Engineer: The target is a DUF5615 domain-containing protein from Planctomycetota: MRFIVDQPVSRKIARILRDAGHDAVHAAELGLATAADEGILDHASRDDRIIITQDADFGTLLAFSNRQYPSVILFRMTNGDPLVQGEILMSILDTVRPSLDAGAIVVIGDRMVRLRRLPIRKPRK

The starting binder is a nanobody: EVQLVESGGGLVQAGESLRLSCAASGSGVVIYIAGWYRQPPGKQREGVAAIVGEDLTAYAESVKGRFAISKANAKNTVYLQMNSLRPEDTAVYYCKVTWRGRDYWGQGTQVTVSS

In silico complex, binder last:
Amino acid sequence: MRFIVDQPVSRKIARILRDAGHDAVHAAELGLATAADEGILDHASRDDRIIITQDADFGTLLAFSNRQYPSVILFRMTNGDPLVQGEILMSILDTVRPSLDAGAIVVIGDRMVRLRRLPIRKPRK
Amino acid sequence: EVQLVESGGGLVQAGESLRLSCAASGSGVVIYIAGWYRQPPGKQREGVAAIVGEDLTAYAESVKGRFAISKANAKNTVYLQMNSLRPEDTAVYYCKVTWRGRDYWGQGTQVTVSS
């Protein structure tokens, strides 16, 4: 699988994914450390990468866009230890992979992983 | 040596329930990371549910709301409660336990759901 790890998330997450055989890069490695969320979204879309972030604003951006891709993994955990985040991500990745492949937001909370299909349905009038 | 023993599979009709069990034993193994996988006929093995620690759970979208993963620490056992079974849930079900950086797999238990 192909990933881009957003600046606030530790570079260790990209390394854990690479060690497991995935194509993962950190935003700072691409000169995108200060890029706006729209810039990260556009890059991930062009390069077929799943975004890994802890910034809830990506959910807002995807709600405004009518896009099926890119998929997003959003860390919403109280424990910010990158080794714990990486362990949990690697533990659930196979379970959520079909949703990530089809276009989804995967929210990793303290008690459950939540899935929301993309595109996010526009509200009726 | 770590051993995983799966049980609870069988033949049931659509709409019925089954409870799978996976008992871990040997080498002082403790269930902290565990999951259930399934291999439908002629298809690749897929992840179904995972539990990390005491309460972090994840489910495949195809089973969400119908299946529940849990564990009993005193019995060193992980469970998969499967409700509202459908013919497409027919598969060999495997438990996986990750312990001390190694993955251990059960031998699999057949679940067959007829209409």

Where do they meet?

Analyst: Numbering each chain sequentially, the binder's CDR2 lies along target residues Arg111 to Val113 and reaches the target's helical Ile88 and Ile92. CDR1 meets target Glu87, while framework Tyr37 rests against target Asp94 and hydrogen-bonds to it. All structures and effects on binding here are computed, not measured.

Engineer: Tyr32 in CDR1 only grazes target Glu87. Does Tyr32Glu improve recognition of the target?

Analyst: No, predicted recognition worsens sharply. No reliable pose emerges, though repulsion between the two glutamates is a plausible cause.

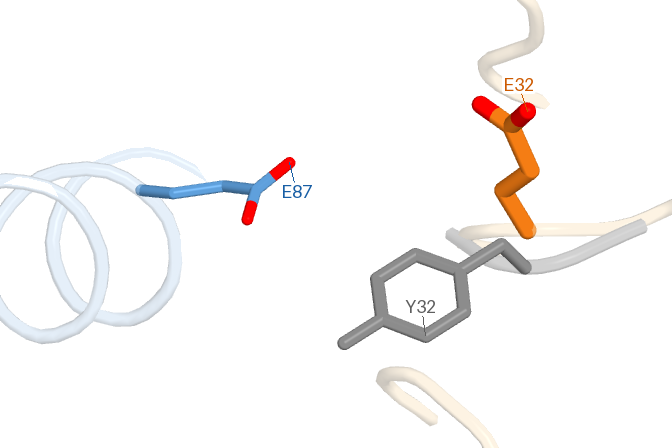
Tyr32Glu beside target Glu87, with the old side chain gray, the new one orange and target residues blue. The close-ups each come from a single predicted structure, whose polar contacts are dashed; the text counts only contacts that most of the models share.

Engineer: Asp55 in CDR2 forms a salt bridge with target Arg111. Does Asp55Gln raise, lower or preserve binding?

Analyst: It raises predicted binding, so Gln55 is carried forward. A hydrogen bond to Arg111 replaces the salt bridge. The longer, neutral side chain may reach this target loop more comfortably, or shed water more cheaply.

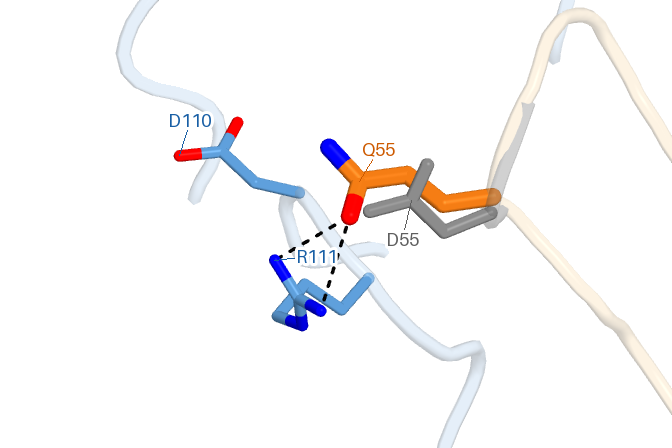
Asp55Gln with target Asp110 and Arg111.

Engineer: In CDR2, Leu56 nestles against target Ile88, Arg111 and Met112, while Tyr59 brushes target Thr95 and Leu115. Gain, loss or no change from Leu56Gly with Tyr59Leu?

Analyst: A large predicted loss, with no dependable pose. Removing leucine's hydrophobic packing could explain it, but this mutant cannot separate the two mutations.

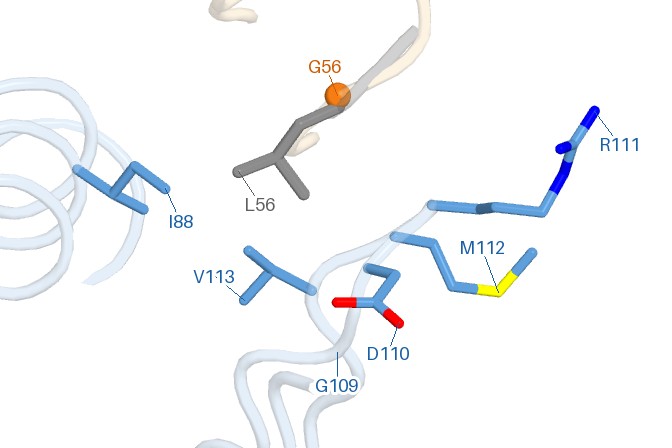
Leu56Gly laid onto the earlier pose, near target Ile88, Arg111 and Met112.

Engineer: Val30 in CDR1 has no lasting target contact, and Thr57 in CDR2 makes backbone hydrogen bonds with target Arg111 and Val113. What are Val30Thr and Thr57Val together likely to do to binding?

Analyst: Likely enhance it, by the prediction, and both join the best design so far. Thr30 has no lasting contact either, and Val57 keeps the backbone bonds, so contacts don't explain the gain. Valine may favor the extended shape that strand pairing needs.

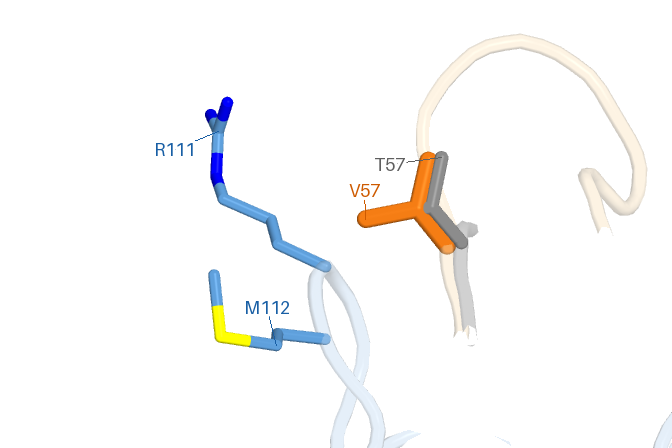
Thr57Val with target Arg111 and Met112.

Engineer: Ala58 in CDR2 sits against target Ile92 and Val113. True or false: Ala58Ser would outperform the best design so far.

Analyst: False, it is predicted to underperform. Serine keeps that packing and adds a hydrogen bond to target Thr95, which perhaps fails to repay the cost of placing a hydroxyl among hydrophobic side chains.

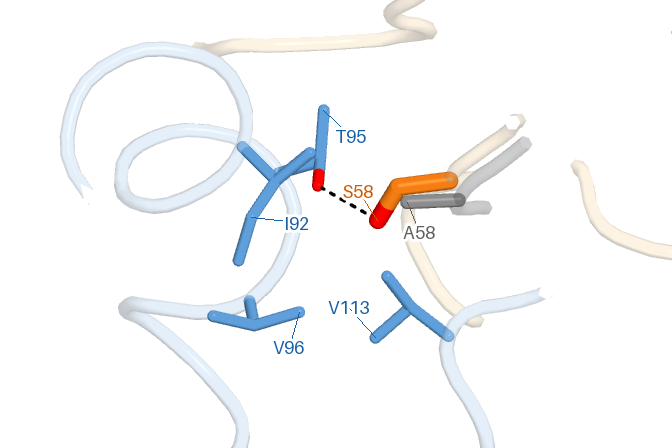
Ala58Ser with target Ile92, Thr95, Val96 and Val113.

Engineer: Binder Leu56 now touches target Asp110 as well as Ile88, Arg111 and Met112, and binder Tyr59 still skims target Thr95 and Leu115. Is Leu56Arg with Tyr59Arg tolerated without loss of affinity?

Analyst: No, predicted affinity falls steeply, and the binder's placement becomes uncertain. A positive charge may fit poorly beside target Ile88 and Arg111, although either mutation could be responsible.

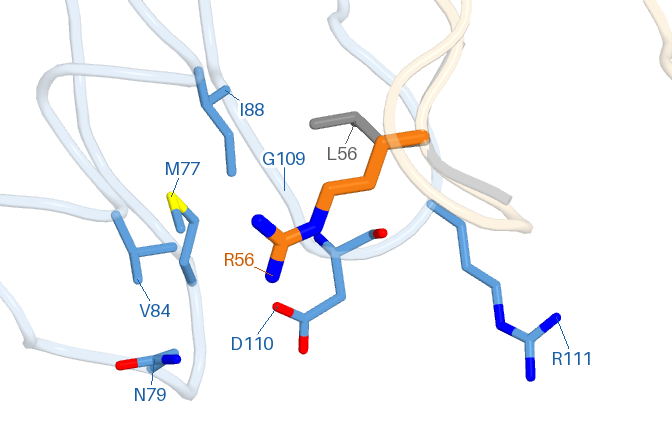
Leu56Arg overlaid on the earlier pose, near target Ile88, Asp110 and Arg111.

Engineer: Binder Gln55 lies against target Arg111 and hydrogen-bonds to it, while binder Val57 pairs with the backbone of target Arg111 and Val113. Does reverting both, with Gln55Asp and Val57Thr, improve recognition?

Analyst: No, modelled recognition is far worse, although the salt bridge returns and the backbone bonds persist. This mutant retains Thr30, suggesting that residue alone cannot sustain the earlier gains.

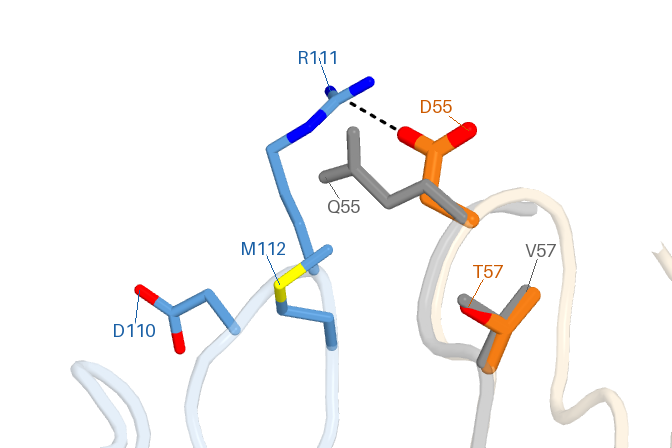
Val57Thr and Gln55Asp with target Asp110, Arg111 and Met112.

Engineer: Binder Tyr32 lightly contacts target Glu87, and binder Leu56 fits against target Ile88 and Asp110 to Met112. Does Tyr32Leu with Leu56Ile raise, lower or preserve binding?

Analyst: It greatly lowers predicted binding, leaving no trustworthy pose. Isoleucine branches closer to the backbone and may fit this spot badly, but losing the tyrosine could also matter.

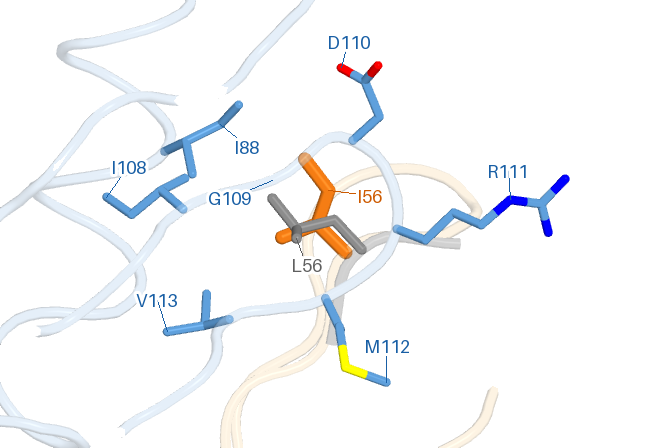
Leu56Ile with target Ile88 and Ile108 through Val113.

Engineer: Back to binder Gln55 and its hydrogen bond to target Arg111. Gain, loss or no change from Gln55Asp alone?

Analyst: A predicted loss. Here aspartate hardly reaches Arg111, consistent with glutamine's length being useful. The drop is smaller than when Val57Thr accompanies it, which suggests that Val57 contributes too.

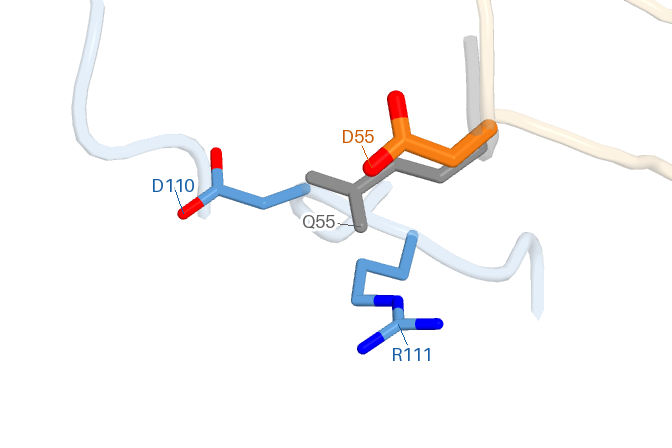
Gln55Asp with target Asp110 and Arg111.

Engineer: Ile33 in CDR1 leans on target Glu87. What's Ile33Phe likely to do to binding?

Analyst: It is expected to diminish it. Phenylalanine rests on target Ser91 instead, perhaps because the ring is too bulky for isoleucine's place against the helix.

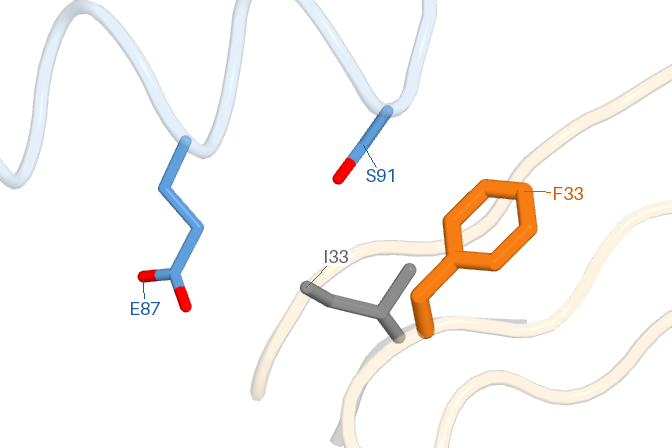
Ile33Phe with target Glu87 and Ser91.

Engineer: Binder Leu56 spans target Ile88 and the loop from Asp110 to Met112. True or false: Leu56Ser would outperform the best design so far.

Analyst: False, it is predicted to underperform badly, with no convincing pose. This mutant isolates position 56, where a small polar side chain probably cannot replace leucine's packing.

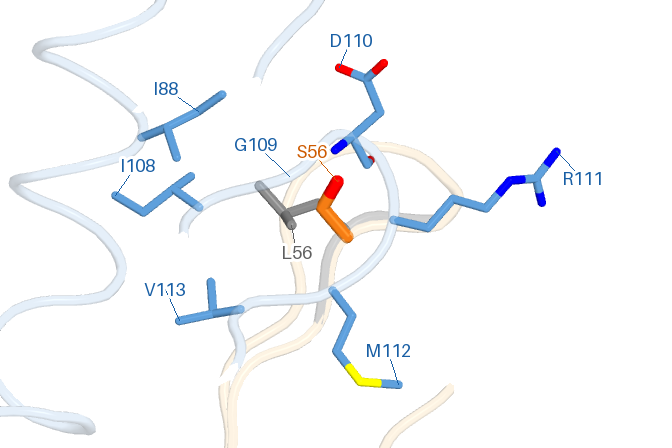
Leu56Ser placed on the earlier pose, near target Ile88, Arg111 and Met112.

Engineer: Binder Tyr32 grazes target Glu87, and binder Ile33 presses against it. Is Tyr32Phe with Ile33Leu tolerated without loss of affinity?

Analyst: No, computed affinity drops heavily. Both mutations look conservative, and without a reliable pose, contacts cannot explain the result.

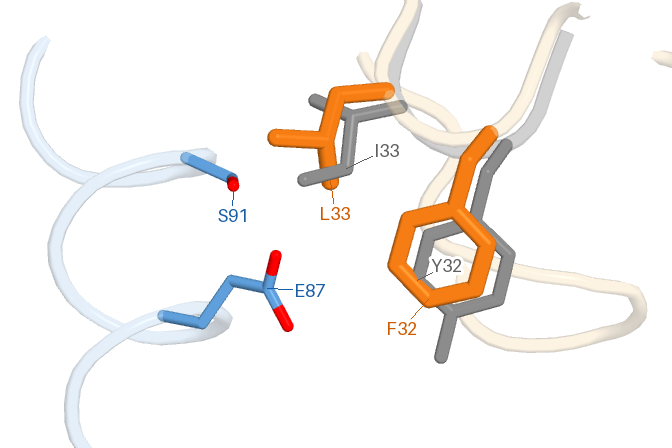
Ile33Leu and Tyr32Phe with target Glu87 and Ser91.

Engineer: Take binder Tyr32 by itself, with its faint contact to target Glu87. Does Tyr32Phe improve recognition?

Analyst: No, predicted recognition worsens, though less than in the double mutant, implying that Ile33Leu adds harm there. Phenylalanine still grazes Glu87, so the contacts reveal little. Tyrosine's hydroxyl may better suit an acidic neighbor.

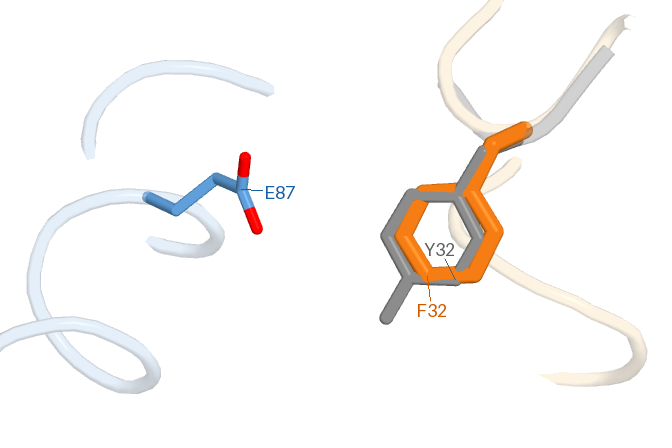
Tyr32Phe with target Glu87.

Engineer: Binder Ile33 offers target Glu87 a nonpolar surface. Does Ile33Asp raise, lower or preserve binding?

Analyst: It lowers predicted binding. Aspartate gains a hydrogen bond to target Ser91 but puts negative charge near Glu87. Repulsion and lost packing probably outweigh the new bond.

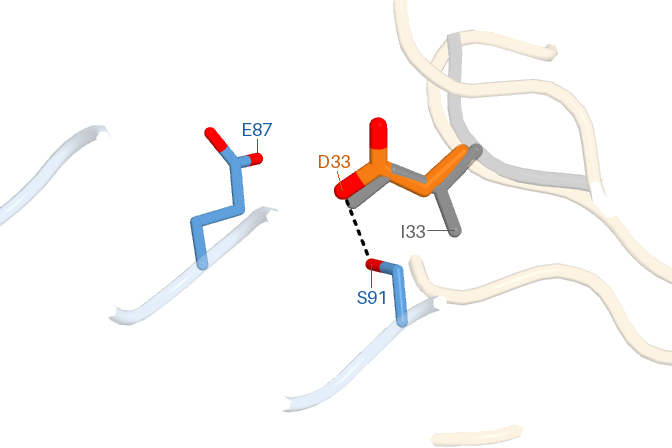
Ile33Asp with target Glu87 and Ser91.

Engineer: Binder Val57 pairs backbone to backbone with target Arg111 and Val113. Gain, loss or no change from Val57Tyr?

Analyst: A large computed loss, with no settled pose. Threonine and valine both support the pairing, so the much bigger ring may crowd it.

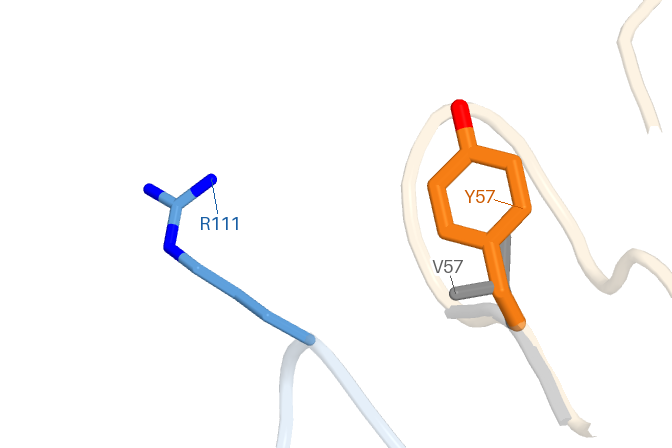
Val57Tyr with target Arg111.

Engineer: Binder Tyr32 still makes only glancing contact with target Glu87. What's Tyr32Arg likely to do to binding?

Analyst: It is predicted to enhance it, and Arg32 is kept. Arginine forms a salt bridge with Glu87. A preference for a positive charge or hydrogen-bond donor would also fit the poorer results with glutamate, phenylalanine and the leucine-containing double mutant.

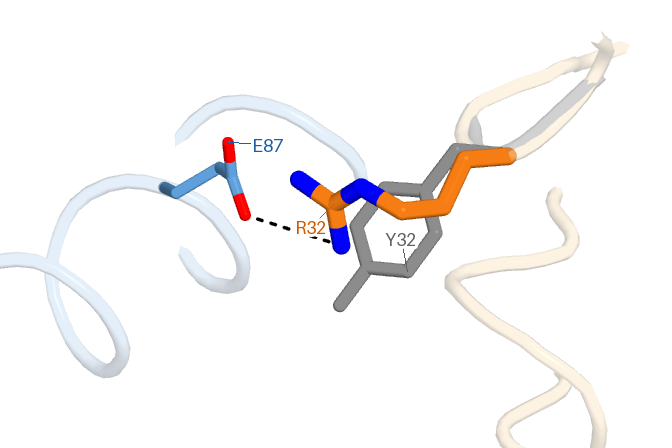
Tyr32Arg with target Glu87.

Engineer: Which design is best overall?

Analyst: The one carrying Val30Thr, Tyr32Arg, Asp55Gln and Thr57Val: EVQLVESGGGLVQAGESLRLSCAASGSGVTIRIAGWYRQPPGKQREGVAAIVGEQLVAYAESVKGRFAISKANAKNTVYLQMNSLRPEDTAVYYCKVTWRGRDYWGQGTQVTVSS

Its predicted binding is far better than the starting design's, and its interface is modelled with confidence.

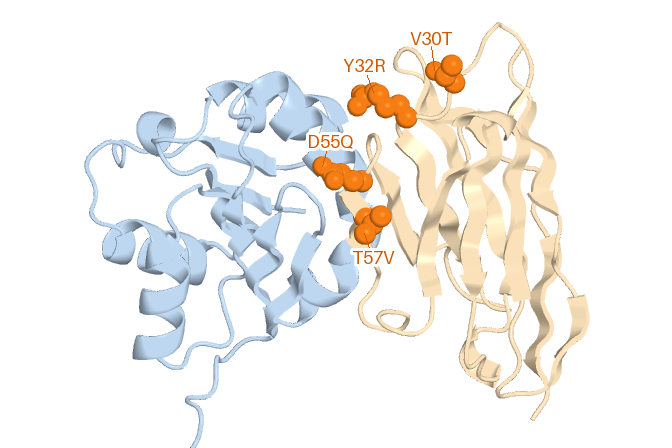
The final complex, with the target pale blue, the binder pale orange and side chains that differ from the start as orange spheres.

Engineer: What does this target want from a binder?

Analyst: The predictions favor a closely fitted CDR2. That means leucine at 56 against target Ile88, Arg111 and Met112, compact valine at 57 pairing with the target backbone, and small, nonpolar alanine at 58 against target Ile92 and Val113. At 55, they prefer glutamine to aspartate as the partner for target Arg111.

In CDR1, they favor arginine at 32 and isoleucine at 33, meeting target Glu87 with charge and packing respectively. Framework Tyr37 keeps its hydrogen bond to target Asp94, though alternatives are untested, and neither binder Thr30 nor Tyr59 has a demonstrated benefit of its own.

They disfavor acidic residues near target Glu87, aromatic rings at binder positions 33 and 57, and serine at 56 or 58. An added hydrogen bond is no guarantee of better predicted binding when it puts a polar group in place of a well-fitted hydrophobic one.